The target is a BON domain-containing protein from a Methylococcaceae bacterium.

Target sequence: MKKKTLRTVGLLSLLAMMLLGCATKKSFRESAYSAYGIADRRSAENAENDREIVETIYGDILSDSELKRFSHVNVTVYDGAVLLTGEVMNEAFKSKIVEAVRVVSHVKIVHDNLIVDYPSDNLSRANDRRLTQNIHQALMQIHTLPHFDPSLIRVVTEQGSVYLMGRVHRDEGLVVINVVRTEPDIRQLITVFDYID

Starting binder sequence: DDDDDDDDDDDDDDDEDFIELLEAAIRFIVAFSAFVRALLPYLRSVGDPDASPEARREFRKSLHFARFDLEEAENELLRAMYQFE

A model of the two together, with the target as the first chain:
């Protein structure tokens, strides 16, 4: 059962990436984003650096067998800012992760929002995904801001706590905060915006 | 009594990791499909000189949302893959 399960899951994941995405997504994404002029206030270099940061943290830091077993860590990166959310089993693991992330190439700042707790369960994670989707729907209703696009905001939800990242003007940040905080079932709202002005 | 039940705790963790990985893979597939569905109307509107600028802007907003959702699903799939290993 275990060996068959590991091979099956590995093959399914590989197939999902091959059939739907990895090579086509890279080439397709570049062509579509360039032709479409998608609202992204990062340079293309910084967007690629962010991707490399995510891969390095998951692949080189969070791949440690002890950290995997005793932690549930979500990594969000935007313009060199790293947001760490989720659960670690003790302060030693928390410190180990945060210190390792700080020295990853291109990282500018680390927002440590890890808590010492047992890993969240699947019901909590499903509720967090529901909250994230609800917040994205609310952001789609913002029509009062010139040059604002909902895709400028990264939304992360962990155990009902909502984190907002992005490179925004201060008036954009205020409108976003006011819209998001009216959504039900949010435990707290934390903004980690990079303000242009 | 028999202590073979202690090994079953590892099986429970593997099952949860497998389900999480499978769910992440499914969400990635769904998110990719949604991205393509948002992309196609936008590309048609760009190629149509008679297309409404208002409709093109709405297609573009839907495309940006679908892009962000796809990037989130990719990140969750990456995390689930490393957690399962």
């Amino acid at each position: 059962m275990k060996k068959k399960t590991l091979r099956t899951v590995g093959l399914l994941s590989l197939l999902a990436m091959m059939l739907l995405g990895c090579a086509t997504k890279k080439s397709f994404r570049e062509s579509a984003y360039s032709a479409y002029g998608i609202a992204d206030r990062r340079s293309a270099e910084n967007a690629e650096n962010d991707r490399e940061i995510v891969e390095t943290i998951y692949g080189d830091i969070l791949s440690d067998s002890e950290l995997k077993r005793f932690s549930h860590v979500n990594v969000t990166v935007y313009d060199g800012a790293v947001l760490l959310t989720g659960e670690v089993m003790n302060e030693a693991f928390k410190s180990k992760i945060v210190e390792a992330v700080r020295v990853v190439s291109h990282v500018k700042i680390v927002h440590d929002n890890l808590i010492v707790d047992y890993p969240s369960d699947n019901l909590s994670r499903a509720n967090d995904r529901r909250l994230t989707q609800n917040i994205h729907q609310a952001l789609m209703q913002i029509h009062t801001l010139p040059h604002f696009d909902p895709s400028l905001i990264r939304v992360v939800t962990e155990q009902g706590s909502v984190y907002l990242m992005g490179r925004v003007h201060r008036d954009e940040g205020l409108v976003v905060i006011n819209v998001v905080r009216t959504e039900p079932d949010i435990r707290q709202l934390i903004t980690v915006f990079d303000y242009i002005d | 009594d028999d202590d073979d039940d202690d090994d079953d705790d590892d099986d429970d963790d593997d099952d949860e990791d497998f389900i999480e990985l499978l769910e992440a893979a499914i969400r990635f597939i769904v998110a990719f499909s949604a991205f393509v569905r948002a992309l196609l109307p936008y590309l048609r509107s760009v190629g149509d000189p008679d297309a409404s600028p208002e409709a093109r802007r709405e297609f573009r907003k839907s495309l940006h949302f679908a892009r962000f959702d796809l990037e989130e699903a990719e990140n969750e799939l990456l995390r689930a893959m490393y957690q399962f290993e």

All structures and outcomes here are computed predictions, not laboratory measurements.

Do the binder mutations D14E, R60T and E74D loosen its hold on the target? No, the predicted hold is about the same. On the binder's second helix, the shorter Asp74 keeps the salt bridge to target Arg29 and adds one to Lys25, while Thr60 loses arginine's hydrogen bond to the backbone of target Tyr36. Position 14, on the first helix, makes no lasting contact either way. The mutations are not kept.

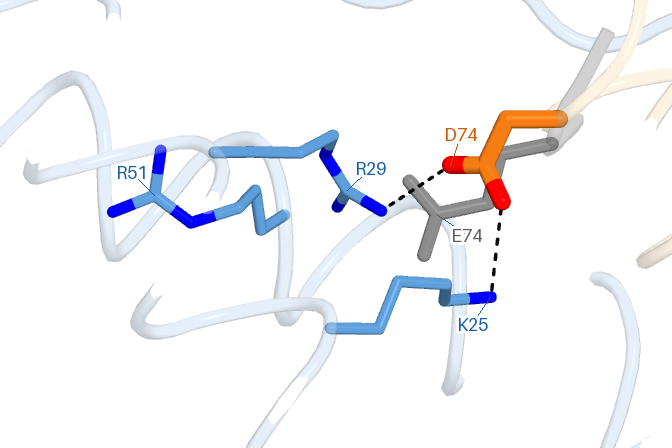
E74D near target Lys25, Arg29 and Arg51, with the old side chain in gray, the new one in orange and target residues in blue. Only one of the repeated predictions is pictured each time, with dashes for its possible hydrogen bonds; some don't hold up in repeat predictions, and the text doesn't count them.

Would the N75F mutant bind less well than the best design so far, still the starting one? Yes, it is predicted to bind less well and is dropped. Asn75, on the second helix, lies against target Tyr58. With phenylalanine there, the binder cannot be placed reliably, so the new contacts are unknown. A bulky ring may not fit where the small amide does.

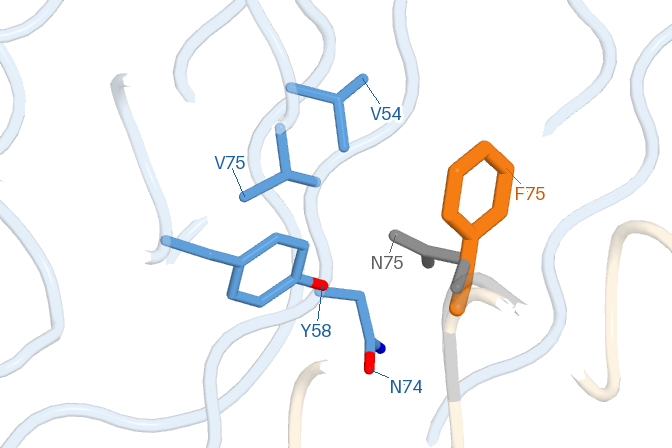
N75F with target Val54, Tyr58, Asn74 and Val75.

What is the effect of L43I and M81F on binding? Positive, in the prediction, and this mutant becomes the best design so far. Position 43, on the first helix, has no stable contact before or after, and Phe81, on the second, gives up methionine's contact with target Met17. The binder repositions and sheds other contacts too, so the contacts do not explain the gain.

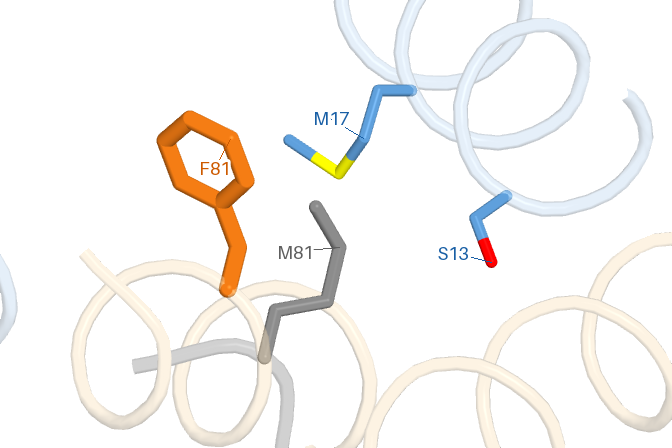
M81F with target Ser13 and Met17.

Does F18L hurt binding? No, predicted binding is essentially unchanged, and Phe18 stays. This first-helix ring only grazes target Arg7, whereas leucine nestles among Met1, Leu6 and Val9. That hydrophobic match brings no net benefit, perhaps because binder Leu39 leaves target Phe28 as the binder moves.

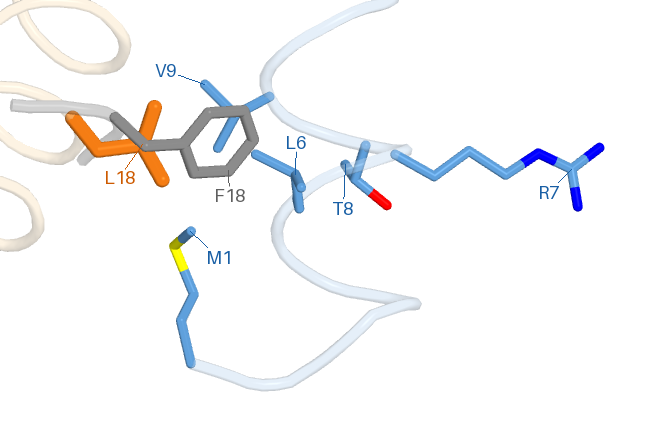
F18L with target Met1, Leu6, Arg7 and Val9.

Does L78V weaken the binder's grip? Yes, the modelled grip is weaker, so Leu78 is retained. On the second helix, leucine rests against target Glu55, while valine meets Tyr58 instead. The binder shifts, and its Asn75 and Arg79 lose hydrogen bonds to target Tyr58 and His72. Valine is shorter and less suited to a helix, which may unsettle this stretch.

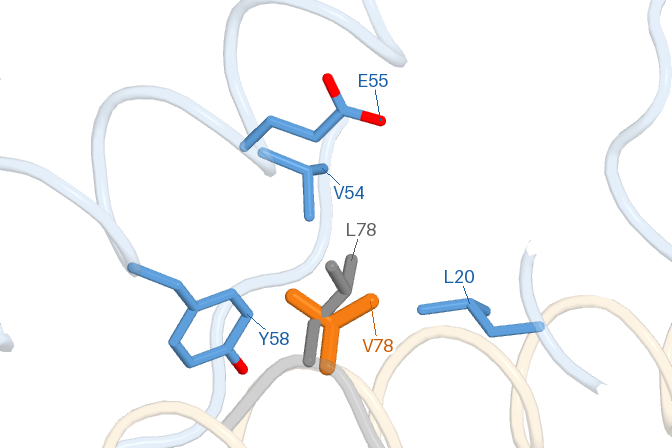
L78V with target Leu20, Val54, Glu55 and Tyr58.

Would the F65M mutant bind less well than the best design so far? No, it is expected to bind better, and it takes over. Phe65, on the second helix, touches target His136, Gln137 and Met140. Methionine keeps His136 and Gln137 but releases Met140, and binder Arg79 loses its hydrogen bond to target His72. Since nothing is added, a flexible chain may simply fit this target helix more comfortably than a rigid ring.

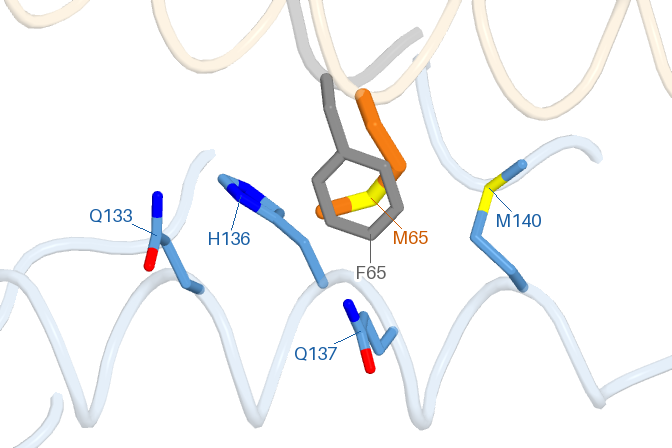
F65M with target Gln133, His136, Gln137 and Met140.

How do D13E and R60H affect binding? The computed effect is neutral, and neither is adopted. The longer Glu13, on the first helix, reaches target Arg69 for a new salt bridge. Meanwhile Arg60's salt bridge to target Asp149 gives way to a histidine that just brushes Asp149 and Tyr36. The changes may cancel, or both may matter little.

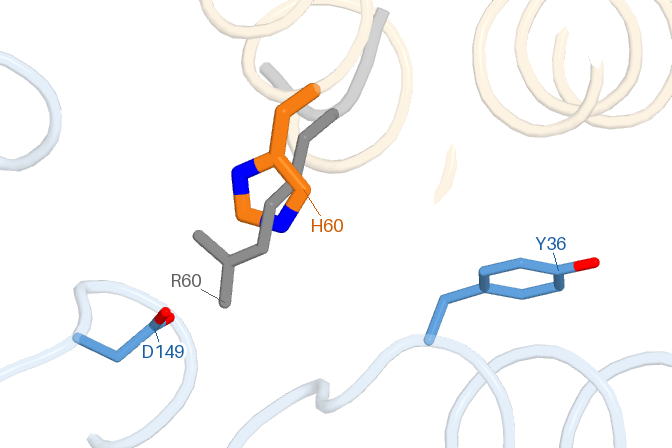
R60H with target Tyr36 and Asp149.

Does R60H together with K61R hurt binding? No, predicted binding hardly moves, and the best design so far stands. His60 again forfeits the salt bridge to target Asp149, and its neighbor at 61 lies against target Met140 as either lysine or arginine. With no new salt bridge to compensate, this suggests the link to Asp149 is dispensable here.

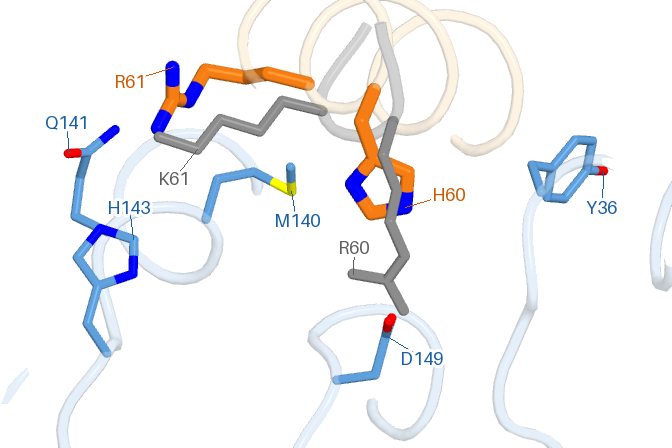
R60H and K61R with target Tyr36, Met140 and Asp149.

Do R27E, E74Y and L77I reduce the binder's hold? Yes, the predicted hold is greatly reduced, and the mutant is discarded. Glu27, on the first helix, removes a like-charge pairing with target Arg129 but finds no partner. Tyr74 trades the salt bridge to target Arg29 for a faint touch on Glu55, and position 77 stays out of contact. The binder also moves, and its Asn75 loses hydrogen bonds to target Tyr58 and Asn74. That disruption may matter, but no single mutation can be blamed.

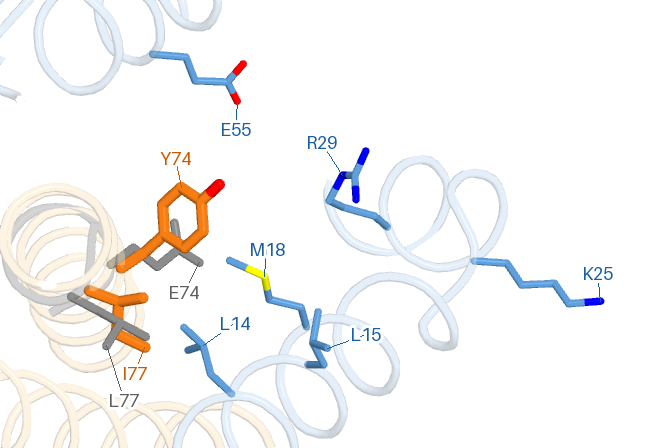
E74Y and L77I with target Leu14, Leu15, Met18, Lys25, Arg29 and Glu55.

Would the Y82H mutant bind less well than the best design so far? No, it is predicted to bind about as well, and Tyr82 remains. Near the end of the second helix, histidine covers target Tyr58 and Gly59 just as tyrosine does, despite some movement of the binder. Either flat ring seems to suit the surface that glycine leaves open.

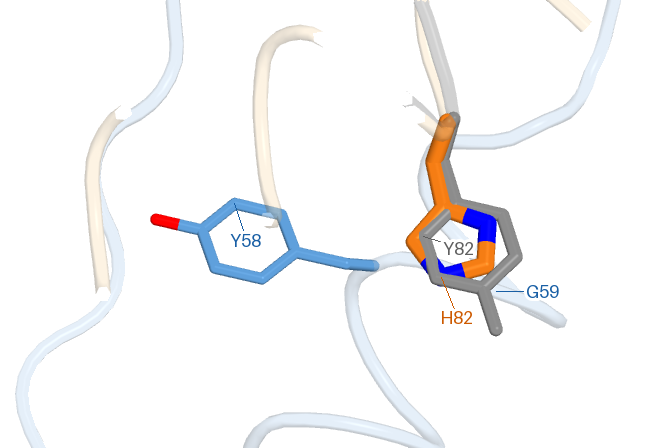
Y82H with target Tyr58 and Gly59.

What do L63F and F68L do to binding? The modelled effect is positive, making this the best design so far. Both sit on the second helix, where position 63 has no lasting contact in either form. Phe68 touches target His136, Pro150 and Ser151, while Leu68 touches Ser151 and Arg154. The binder resettles, bringing its Lys61 and Met65 onto target Pro150, though its Asn75 loses the hydrogen bond to target Tyr58. The smaller leucine may make room for this, but its share of the gain is not isolated.

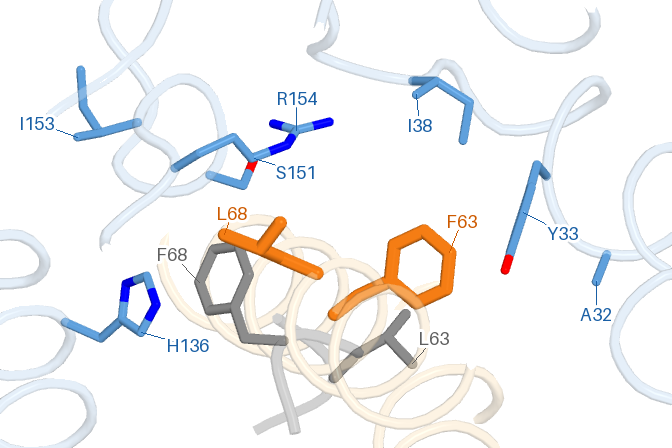
F68L and L63F with target Tyr33, Ile38, His136, Ser151 and Arg154.

Do L22I, V46Q and K61R hurt binding? No, they are predicted to help, and all are carried forward. On the first helix, Ile22 gains a hydrophobic contact with target Leu12, while position 46 stays clear of the target. Lys61 hydrogen-bonds to the backbone of target Met140, and arginine, with its broader donor group, also reaches the backbone of Ile142 while staying against Pro150. Either gain could contribute, although K61R brought no benefit alongside R60H in an earlier design.

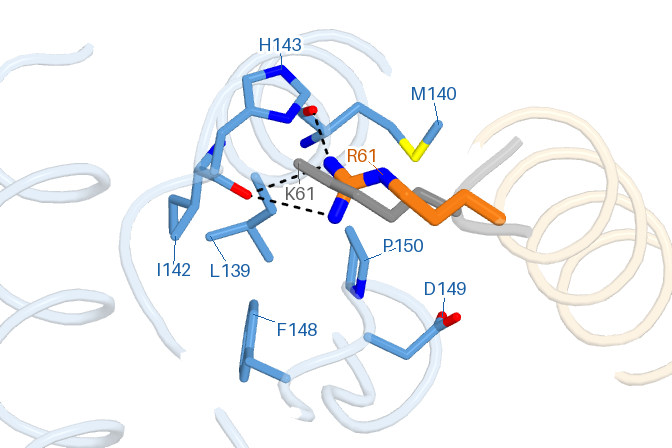
K61R with target Met140, Ile142, His143 and Pro150.

Does F32E loosen the hold on the target? No, the computed hold is much the same, and the mutation is left out. Phe32, on the first helix, lies on target Leu19 and Ala23, whereas glutamate only skims Thr24 and Lys25. Binder Arg57 gains a hydrogen bond to the backbone of target His143, and binder Tyr42 loses one to that of target Tyr36. The ring's hydrophobic contact appears expendable when it is the only change.

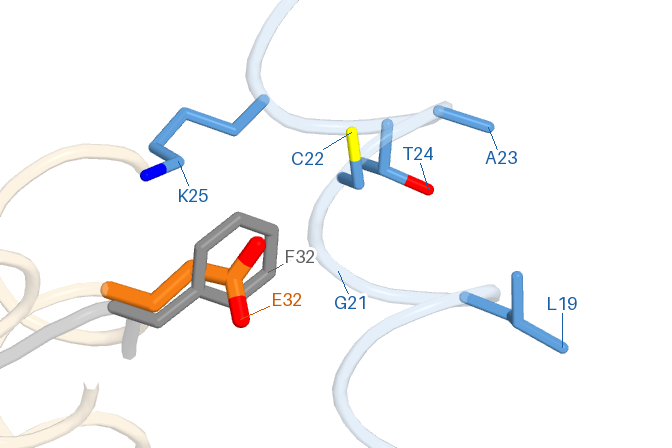
F32E with target Leu19, Ala23, Thr24 and Lys25.

Would the N75D mutant bind less well than the best design so far? Yes, it is expected to bind far less well and is set aside. Asn75 now rests against target Val54, and aspartate loses that contact. The binder shifts, pulling its Arg61 off target Ile142 and Pro150. Aspartate is nearly the same size as asparagine, so the likely cost is a charge beside a hydrophobic residue. Given N75F as well, the site seems to favor something both small and neutral.

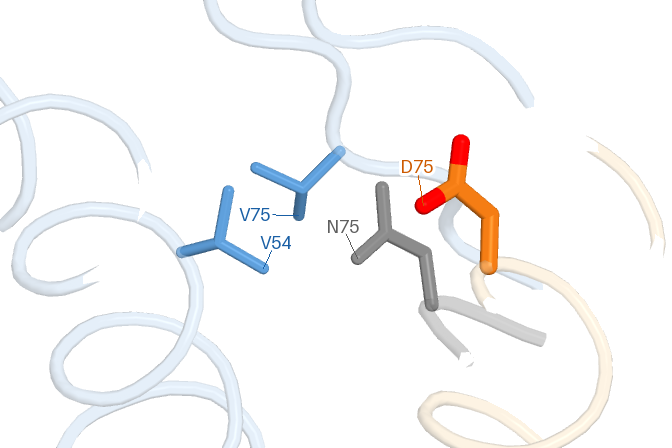
N75D with target Val54 and Val75.

What is the effect of combining F32E with R60H? Strongly negative, by prediction, so the pair is not kept. Glu32 leaves target Leu19 and Ala23 for a salt bridge with Lys25, and His60 hydrogen-bonds to target Asp149, which Arg60 now scarcely reaches. But the binder moves, and its Arg61 loses target Met140, Ile142 and Pro150, which may outweigh the new polar links. Both mutations appeared in neutral mutants before, R60H in an earlier design, so tolerance evidently depends on context.

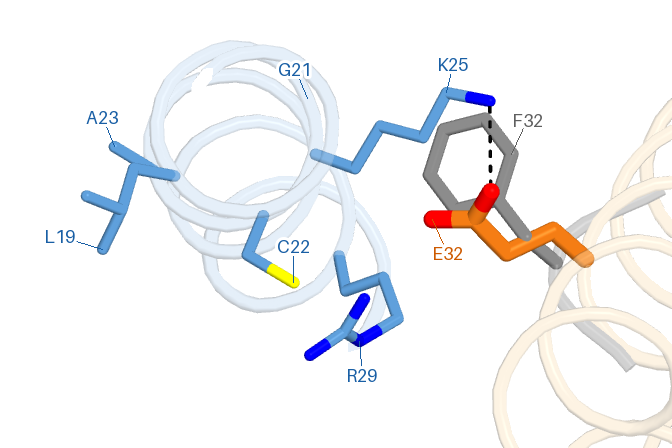
F32E with target Leu19, Ala23, Lys25 and Arg29.

Do E72G and E74K hurt binding? No, predicted binding is essentially unchanged, and both glutamates stay. Gly72, on the second helix, loses a hydrogen bond to target His136, though binder Asp69 picks one up. Lys74 gives up contact with target Leu20 and salt bridges to Arg29 and Arg51, coming only loosely near Arg51 and Glu55. Tolerance of this charge reversal suggests those bridges contribute little.

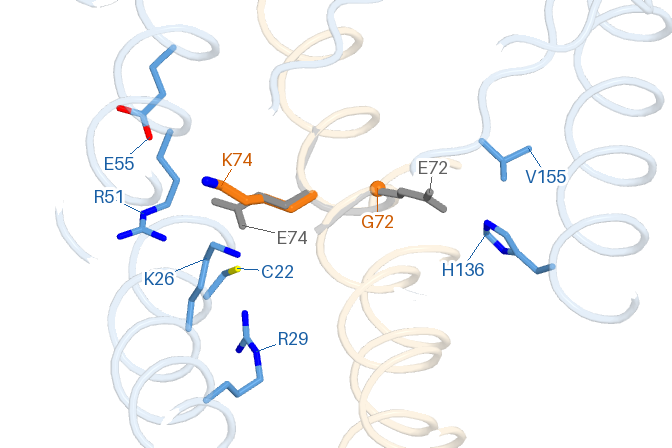
E74K and E72G with target Arg29, Arg51, Glu55 and His136.

Does Y82H reduce the hold of the current design? No, the modelled hold is unaffected, and tyrosine is kept. Both rings lie on target Tyr58 and Gly59. The hydrogen bond to target Lys68 also survives, as it comes from the binder's backbone. The tyrosine hydroxyl seems unnecessary.

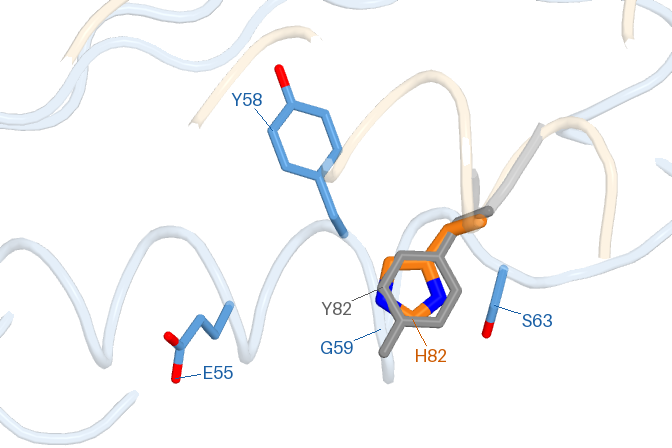
Y82H with target Glu55, Tyr58, Gly59 and Ser63.

Would the mutant with R27W and R67E bind less well than the best design so far? No, it is predicted to bind about as well and is not adopted. Trp27 leaves target Arg129 without finding another contact. Arg67, on the second helix, touches target Tyr33 and forms a salt bridge with Asp40, but sits close to the like charges of Arg42 and Arg154. Glu67 pairs with target Arg29 instead. This mixed-charge region may offer a partner to either sign.

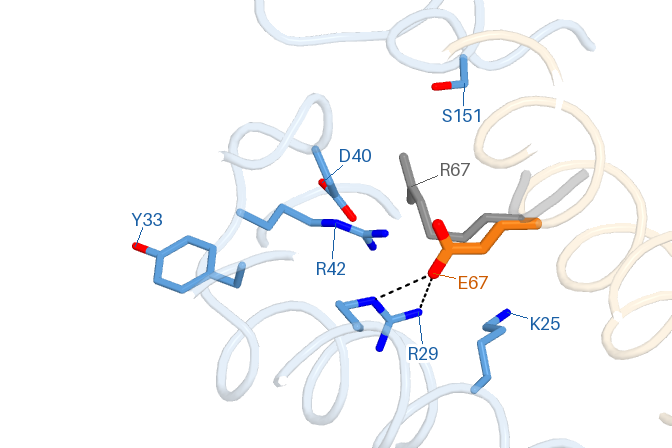
R67E with target Arg29, Tyr33, Asp40 and Arg42.

The best design overall carries L22I, L43I, V46Q, K61R, L63F, F65M, F68L and M81F. It is predicted to bind far better than the starting design, with a confidently modelled interface.

Final binder sequence: DDDDDDDDDDDDDDDEDFIELIEAAIRFIVAFSAFVRALLPYIRSQGDPDASPEARREFRRSFHMARLDLEEAENELLRAFYQFE

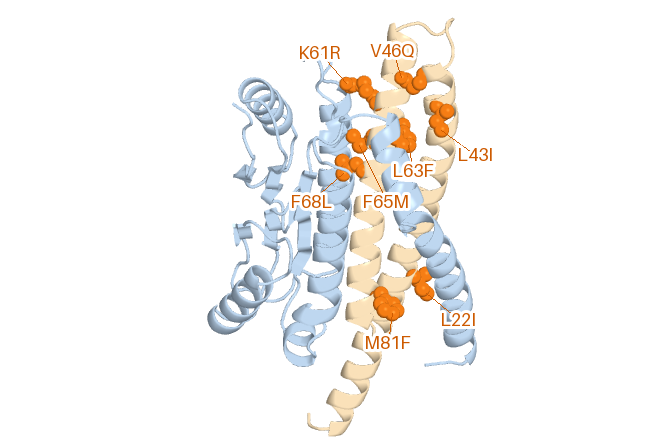
The whole final complex, with the target pale blue, the binder pale orange and side chains that differ from the start as orange spheres.

What does this target want from a binder? The predictions favor a largely hydrophobic face on the first helix, with binder Phe18 and Ile22 against target Val9 and Leu12, Phe28 and Phe32 against target Leu19, Phe35 and Leu39 against target Phe28, and Tyr42 and Ile43 against target Tyr36. On the second helix, they favor a long hydrogen-bond donor at 61 for the backbone of target Met140 and Ile142, and flexible nonpolar chains at 65 and 68, beside target His136, Pro150 and Ser151. Further along, they favor small, neutral Asn75 against target Val54, full-length Leu78 against target Glu55, and a flat ring at 82 over target Tyr58 and Gly59.

Individual salt bridges from binder positions 60, 67 and 74 look negotiable, and adding contacts does not guarantee a predicted gain. The predictions argue against a bulky ring or a negative charge at 75, valine at 78, the combination of R27E, E74Y and L77I, and pairing F32E with R60H. In the later designs, both large predicted losses come with binder Arg61 slipping from its site, so that contact looks worth protecting.